# A Nanobody Against the Helix and Strand of an A/B Barrel Protein

A glutamate projects from a helix of the stress-response A/B barrel domain-containing protein from Streptosporangiales, offering a charged group beside a low surface of alanines. This helix and a neighboring strand form the site for a designed nanobody. All structures and binding effects described here are predicted by computation, and none has been measured.

Target sequence: MSLVHIVLVRPRDGQESRADALTSRLAALAAELGAGDVYAGPDVSIEPFGGGYTTGLAVAFPGERARDAYLRNPRHAELARELPAAADSVLVVDLPAAATGLAPQGAQRT

Starting nanobody: EVKLVESGGGLVQPGGSLRLSCAASGRIPSVIYMGWYRQTPGKQRDLVAGILDPSTITYGDSVKGRFTISRDNTKNTVYLQMNSLKPEDTAVYYCAALIRPPENGIIRLYWGQGTQVTVSS

The predicted pose of the binder on its target:
């Protein structure tokens, strides 16, 4: 089943650049390991519900195998280990996905 | 309006060489990652080579030692030098780039339309 892996990061005061760098590297690893779509960057919500989670990423995986390979990758483990120094909270949610704008685009290149 | 344009594909004899290019166009201040992928009919898209920076390069196992990825950050262009080509390298080759555009800092993964590489005697 296709899924969207969502990571929301609440940076520690003064650590915003480090949190951004870590999420950018996580996004690059996801792209390398078979993600179909990747989004990362600052919260642009106009609603007052962000809770200090000012950066994050959303990754569309074609299936659980790709998500699991990403999560088990040693480079993922190194980056995840660095997150507590840059962030006081990290939220992770995996949502099931139908074929949407976040779904892999490869089959549409014929 | 970021676009990735691949070029350099074609027909080549076994043992030959090709150089693929992929240029990112538009207002692009920051390219975070670029990679080459390939796909044969009925199979999943496989990583051929990816480059984050000059010290962080990954190759697929079947191309190590034969292919070299490089990028020119001043032109937002990635290259794939393919040497010692084999029939099993026949595929459509896709460029992908993870890009931070200037207007809002939202990082996205972009894909090219693909270029055919055929290795046949």
């Amino acid at each position: 089943m296709s899924l969207v892996h969502i990571v929301l990061v609440r940076p520690r005061d003064g650590q915003e650049s480090r949190a951004d760098a870590l999420t950018s590297r996580l996004a690059a690893l996801a792209a390398e390991l078979g993600a179909g779509d990747v989004y990362a960057g600052p919260d642009v919500s106009i609603e007052p519900f962000g809770g200090g989670y000012t950066t994050g990423l959303a990754v569309a995986f074609p299936g659980e195998r790709a998500r699991d390979a990403y999560l088990r990758n040693p480079r993922h483990a190194e980056l995840a280990r660095e997150l507590p120094a840059a962030a006081d909270s990290v939220l992770v949610v995996d949502l099931p996905a139908a074929a949407t704008g976040l779904a892999p685009q490869g089959a549409q290149r014929t | 309006e970021v676009k990735l344009v691949e070029s350099g594909g074609g027909l080549v004899q076994p043992g030959g060489s090709l150089r693929l290019s992929c240029a990112a166009s538009g207002r692009i201040p920051s390219v975070i990652y670029m990679g080459w992928y390939r796909q044969t009919p009925g199979k999943q898209r496989d990583l051929v080579a990816g480059i984050l920076d000059p010290s962080t390069i990954t190759y697929g196992d079947s191309v190590k030692g034969r292919f070299t990825i490089s990028r020119d950050n001043t032109k937002n262009t990635v290259y794939l030098q393919m040497n010692s080509l084999k029939p099993e390298d026949t595929a459509v080759y896709y460029c992908a780039a993870l890009i931070r555009p200037p207007e809002n800092g939202i990082i996205r993964l972009y894909w090219g339309q693909g270029t055919q590489v055929t290795v046949s005697s």

Numbering runs sequentially along each chain and follows no antibody scheme. Residues belong to the binder unless marked as the target's. Each mutant is made from, and compared with, the parent sequence, meaning the best design so far.

At the start, Tyr33, Tyr37 and Thr58 meet the target helix around its Ala31 and Glu32, while CDR3 runs along the target strand.

## The CDR3 strand and the CDR2 face

The first mutant is I106L/I107V/L109E, all in CDR3. Ile106 grazes target Ala40, Ile107 lies against target Ser24 and Ala40, and Leu109 against target Ala31 and Val38. The latter two also form backbone hydrogen bonds with the strand. The mutant ranks far worse, and no reliable binding mode emerges. A carboxylate at position 109 probably pays heavily for leaving water for a nonpolar surface, although the other mutations may contribute.

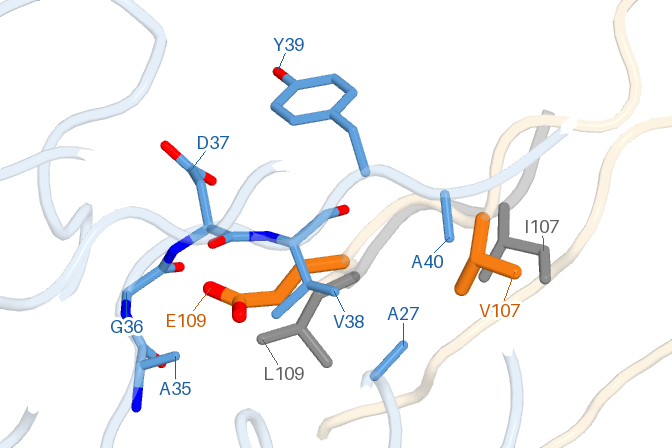
L109E and I107V laid onto the parent's pose near target Val38 and Ala40, with old side chains gray, new ones orange and target residues blue. These views use one predicted model apiece and draw its polar contacts as dashes; the description keeps to bonds found in a majority of the models.

In L52Y/P101D/I106L, Leu52 of CDR2 only brushes target Ala28, Pro101 of CDR3 has no lasting contact, and Ile106 grazes target Ala40. This combination ranks far better and becomes the parent sequence. Tyr52 rests on target Ala28 and Glu32 and hydrogen-bonds to the glutamate, while Asp101 and Leu106 add little contact. The tyrosine's reach and polar tip are the likeliest source of the gain.

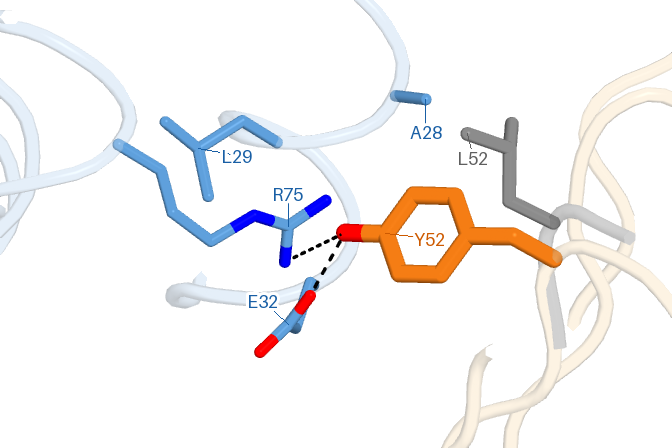
L52Y beside target Ala28, Leu29, Glu32 and Arg75.

Y52L/R100E/R108L replaces that tyrosine and two CDR3 arginines: Arg100 forms a salt bridge with target Asp20, and Arg108 lies against target Tyr39. The change is expected to hurt greatly, leaving no dependable pose. Since the starting design docks with Leu52, the arginine mutations probably matter too, particularly a glutamate facing an aspartate.

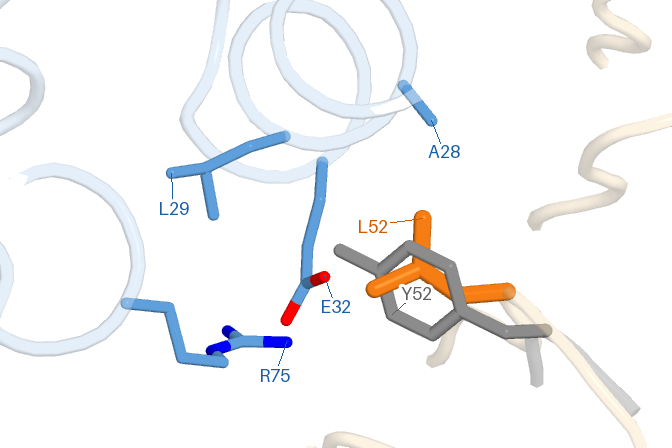
Y52L beside target Ala28 and Glu32.

I32L/R108K is more conservative. Ile32 of CDR1 skims target Ser24 and Ala28, and Arg108 contacts target Tyr39. The pair ranks better and is carried forward. Leu32 skims only the serine, and Lys108 stays on the tyrosine ring. These nearly unchanged contacts do not explain the improvement.

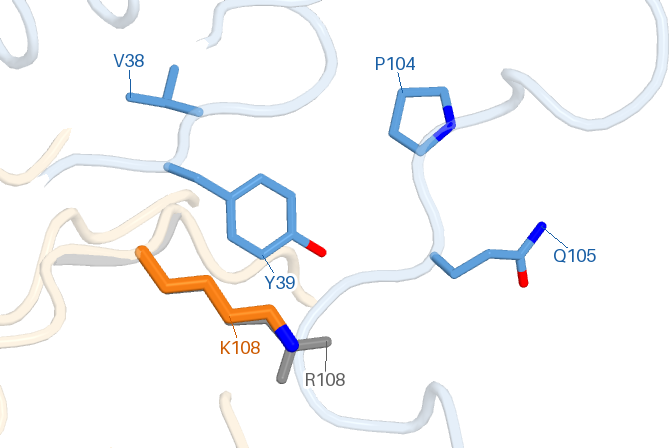
R108K near target Val38, Tyr39 and Pro104.

Y52F/I107Y removes one hydroxyl and introduces another. Tyr52 now hydrogen-bonds to both target Glu32 and the backbone of target Ala28, while Ile107 sits against target Ser24 and Ala40. The mutant ranks far worse and cannot be placed reliably. Phenylalanine's side chain cannot make those hydrogen bonds, and a ring at 107 may crowd the paired strands. Either could be responsible.

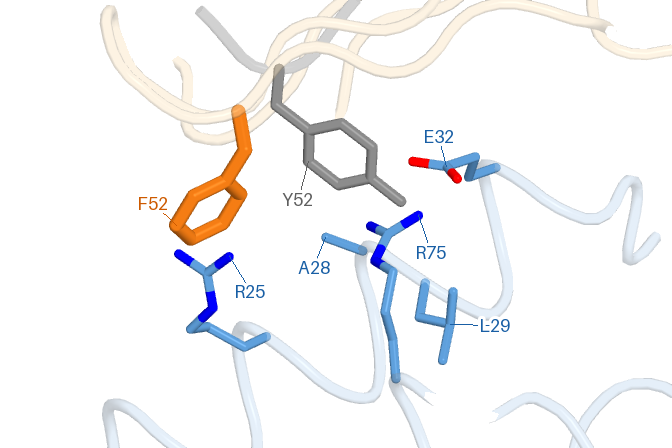
Y52F among target Arg25, Ala28 and Glu32.

## The nonpolar surface between helix and strand

L32G/L106I/L109I alters Leu32, which lightly touches target Ser24, Leu106, which brushes target Tyr39 and Ala40, and Leu109, which covers target Ala31 and Val38. Together they are expected to hurt badly, and no clear complex forms in the prediction. Isoleucine branches closer to the backbone and may fit poorly at 109, while glycine may loosen CDR1.

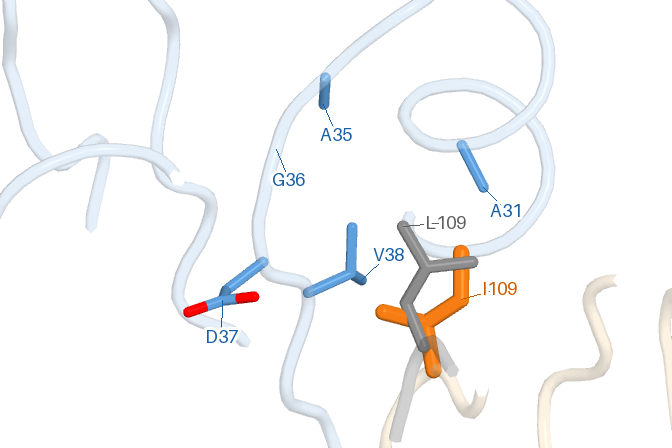
L109I near target Ala31, Gly36 and Val38.

L98I/L106M/Y110F stays within CDR3. Leu98 nestles against target Ala27, Ala28 and Val38, Leu106 skims the strand, and Tyr110 has no persistent contact. The result ranks far worse, with no trustworthy pose. Because Leu98 is the most engaged of these residues, its altered shape is the leading suspect.

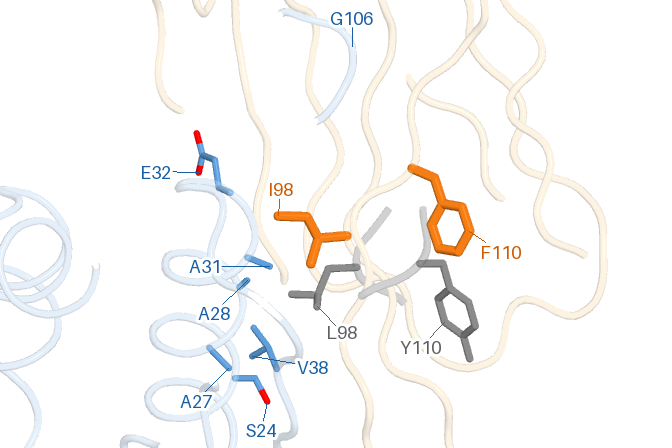
L98I and Y110F with target Ala27, Ala28, Val38 and Gly106.

T58V/I107L changes Thr58 of CDR2, which hydrogen-bonds to target Glu32, and Ile107, against target Ser24 and Ala40. It ranks about the same, so the parent sequence stays. Val58 still touches the glutamate without the hydrogen bond, Leu107 preserves the packing and backbone pairing, and Arg100 loses its salt bridge to target Asp20. The lost interactions seem dispensable, unless a gain from leucine offsets them.

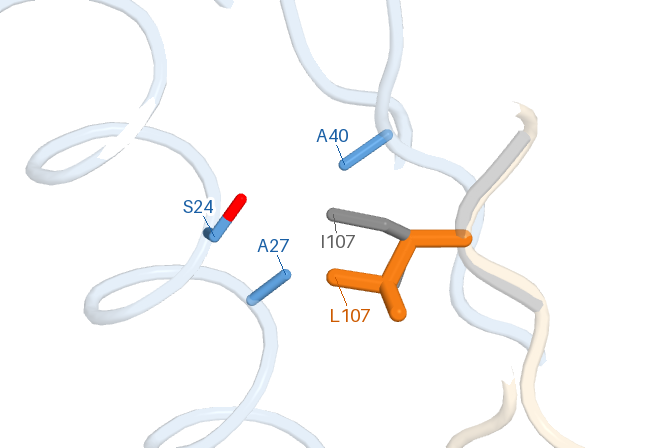
I107L beside target Ser24, Ala27 and Ala40.

D53G/I107L/K108R combines the same change at 107 with mutations of Asp53, a CDR2 residue without steady contact, and Lys108, on target Tyr39. This mutant ranks far worse. Positions 107 and 108 keep their contacts, but the nanobody shifts: Leu32 and Leu106 settle closer to the target, while Tyr52 loses target Glu32 and its hydrogen bond to target Ala28. Glycine may destabilize the loop that presents Tyr52, and restoring Arg108 may add to the cost.

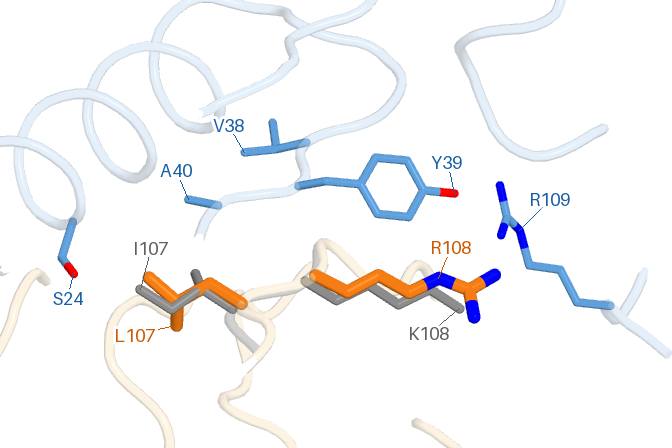
I107L and K108R with target Ser24, Tyr39 and Ala40.

R100F/Y110Q replaces Arg100, the partner of target Asp20, and Tyr110, which has no regular partner. The pair is expected to hurt severely, and its placement is uncertain. Losing the salt bridge was tolerated in T58V/I107L, so likelier causes are a nonpolar ring in a polar setting or lost support for CDR3.

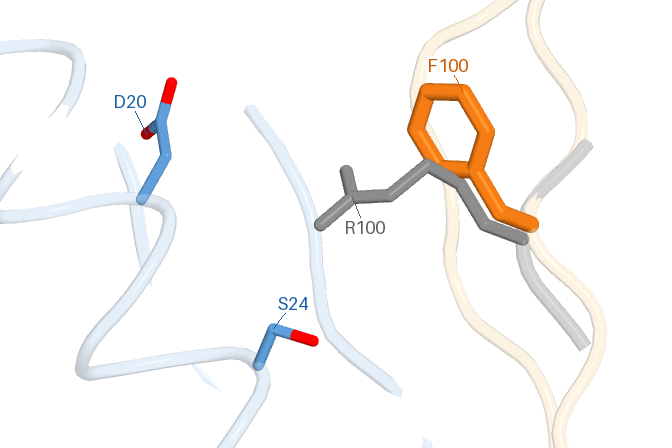
R100F near target Asp20 and Ser24.

L98K/Y110P alters the same tyrosine along with Leu98, which spans target Ala27, Ala28 and Val38. It ranks far worse and yields no convincing pose. Lysine would bring charge into a nonpolar patch, and proline may distort the backbone next to Leu109.

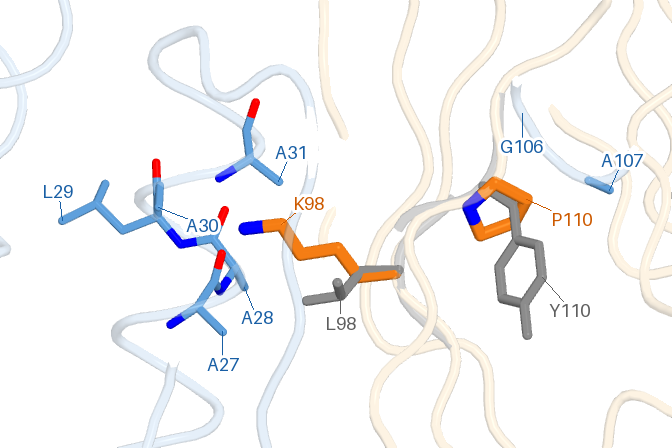
L98K and Y110P laid onto the parent's pose near target Ala27, Ala28 and Ala31.

## The rim of the site and the flanking loops

In V31I/T56E/I107L, neither Val31 of CDR1 nor Thr56 of CDR2 holds a steady contact, while Ile107 meets target Ser24 and Ala40. The mutant ranks better and becomes the parent sequence. Glu56 forms salt bridges with target Arg25 and Arg75, Ile31 remains unengaged, and Leu107 retains the old contacts. Arg100 gives up target Asp20 and hydrogen-bonds to target Ser24. The new charge pairing plausibly explains the gain, although it is not tested alone.

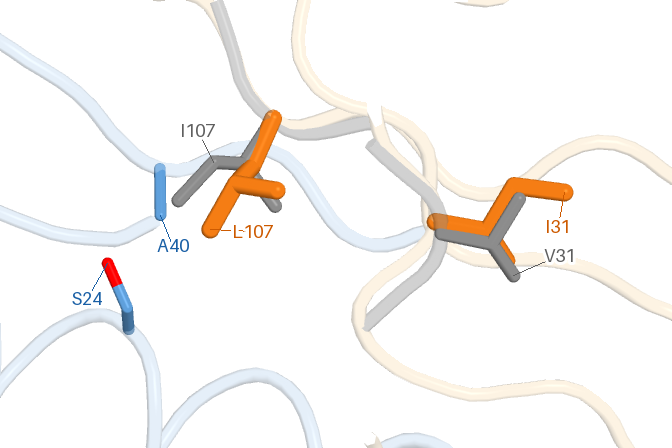
I107L and V31I with target Ser24 and Ala40.

E56L/T58V/K108R changes Glu56, paired with those arginines, Thr58, bonded to target Glu32, and Lys108, on target Tyr39. The set is expected to hurt. Leu56 scarcely reaches target Arg75, Val58 keeps its contact without the hydrogen bond, and framework Leu47 loses its hold on target Glu32. Arg108 remains on the tyrosine. Lost polar interactions may contribute, but so may the return to arginine.

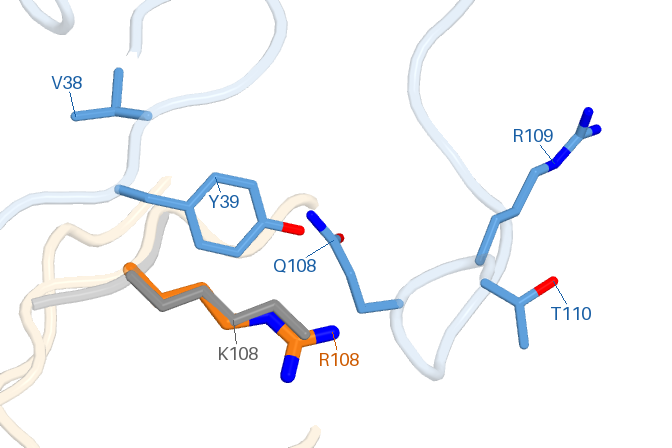
K108R near target Val38, Tyr39 and Arg109.

Y33H/R100N/L107M involves Tyr33 of CDR1, lying over target Ala31 and Glu32, Arg100, bonded to target Ser24, and Leu107, against that serine and target Ala40. It ranks far worse, without a well-defined binding mode. The smaller histidine may cover the helix less well, but the three effects cannot be separated.

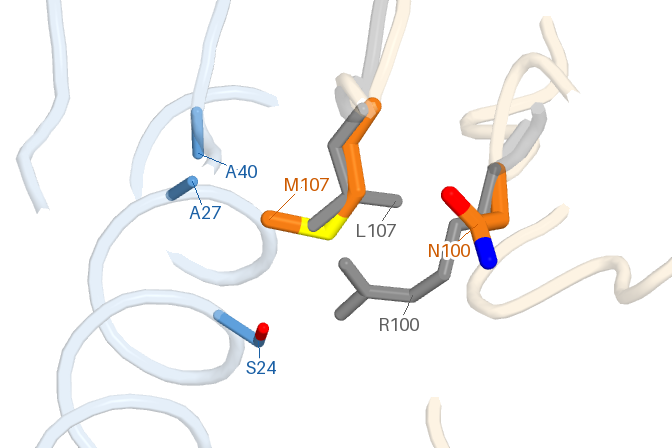
L107M and R100N with target Ser24, Ala27 and Ala40.

L98V/G105A shortens Leu98, on target Ala27, Ala28 and Val38, and adds a methyl group to Gly105 of CDR3, which skims target Ala40, Gly41 and Pro42. These small changes are expected to hurt greatly, and no reliable pose is found. Valine may fail to span the gap between helix and strand, or alanine may restrict the loop.

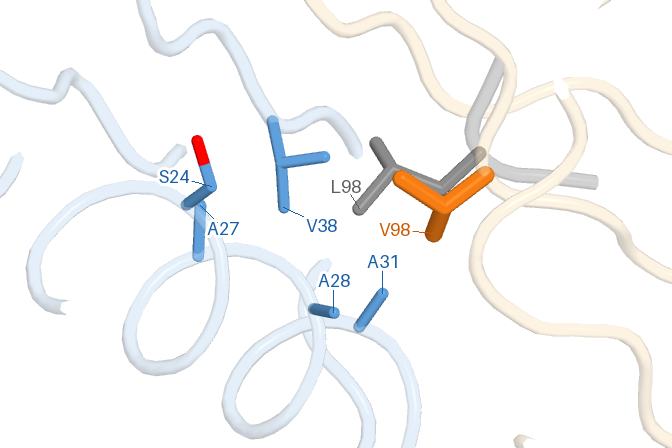
L98V among target Ala27, Ala28, Ala31 and Val38.

Y52H/E56L/R100K replaces Tyr52 at target Ala28 and Glu32, Glu56 at target Arg25 and Arg75, and Arg100 at target Ser24. The ranking is essentially unchanged, and the parent sequence is retained. His52 preserves the packing and the hydrogen bond to the glutamate, though not the bond to the backbone. Leu56 lies against target Arg75, and Lys100 has no steady contact. The salt bridges at 56 therefore appear replaceable in this combination, perhaps by nonpolar contact along the arginine.

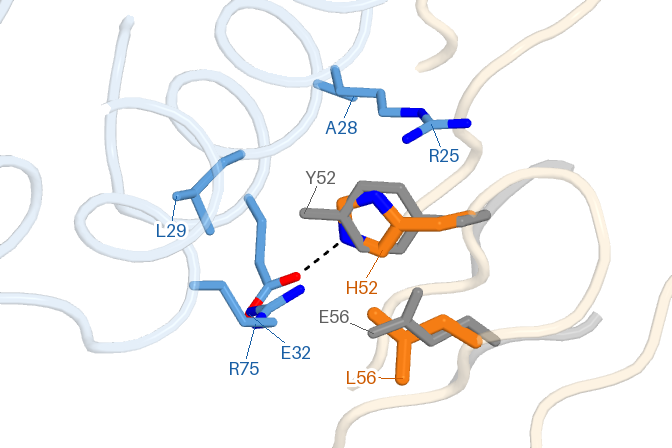
Y52H and E56L with target Arg25, Ala28, Glu32 and Arg75.

E56W/L98I/K108F alters Glu56 at the target arginines, Leu98 between helix and strand, and Lys108 on target Tyr39. It ranks far worse and has no credible placement. The new aromatic groups may be too bulky, but the result also fits the pattern of every other mutant lacking Leu98.

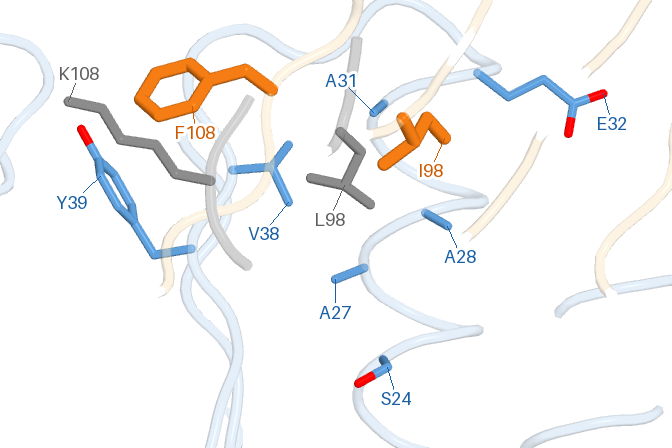
L98I and K108F with target Ala27, Ala28, Val38 and Tyr39.

L32S/Y33N/E56D shrinks Leu32, which brushes target Ser24, Tyr33, over target Ala31 and Glu32, and Glu56, at the target arginines. The combination is expected to hurt substantially, leaving the pose unresolved. Aspartate keeps the charge at 56, so suspicion falls mainly on the loss of nonpolar bulk in CDR1.

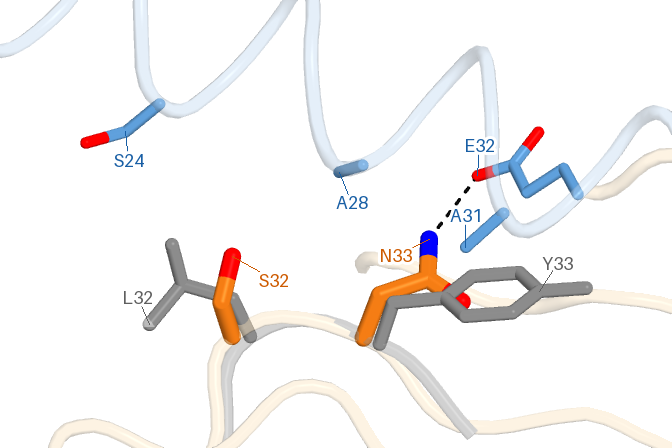
Y33N and L32S with target Ser24, Ala28, Ala31 and Glu32.

E56R/G105N/K108R reverses the charge facing target Arg25 and Arg75, enlarges Gly105 near target Pro42, and replaces Lys108 on target Tyr39. The mutant ranks worse. Arg56 finds a salt bridge with target Glu32 but sits close to target Arg75, and Leu47 loses contact with that glutamate. Asn105 rests on the proline and Arg108 on the tyrosine. Repulsion between like charges may outweigh the new contacts, with K108R again a possible contributor.

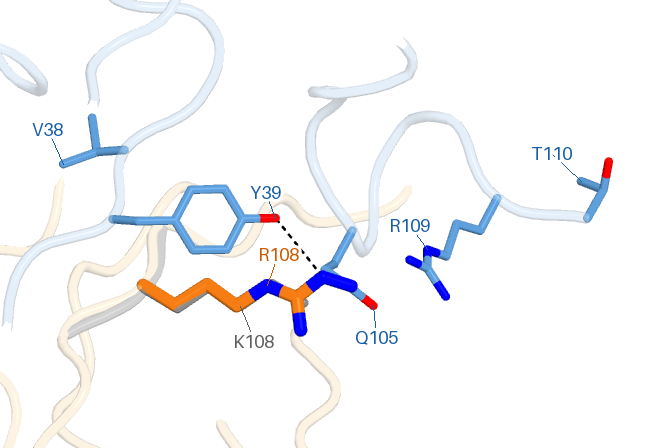
K108R beside target Val38, Tyr39 and Gln105.

## The interface as a whole

The best design is the parent sequence established by V31I/T56E/I107L. It carries V31I/I32L/L52Y/T56E/P101D/I106L/I107L/R108K, ranks far better than the start, and has a confidently predicted interface.

Final nanobody: EVKLVESGGGLVQPGGSLRLSCAASGRIPSILYMGWYRQTPGKQRDLVAGIYDPSEITYGDSVKGRFTISRDNTKNTVYLQMNSLKPEDTAVYYCAALIRDPENGLLKLYWGQGTQVTVSS

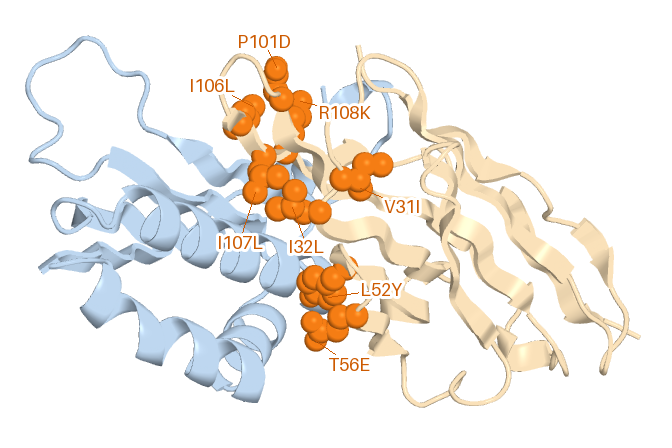
The final complex, with the target pale blue, the binder pale orange and side chains that differ from the start as orange spheres.

The predictions favor a CDR3 that pairs its backbone with target Val38 and Ala40 and presents aliphatic side chains: leucine at 98 and 109, and leucine or isoleucine at 107. At the helix, they favor Tyr33 and a hydrogen-bonding ring at 52, tyrosine or possibly histidine, directed at target Glu32. At the rim, Glu56 complements target Arg25 and Arg75, although leucine serves in one combination. Lysine appears preferable to arginine at 108, and position 100 tolerates either.

The predictions disfavor charge or branching near the backbone at 98 and 109, smaller residues at 33, positive charge at 56, loss of the basic residue at 100, and glycine at 32 or 53. Because every mutant combines several mutations, each of these preferences remains an inference.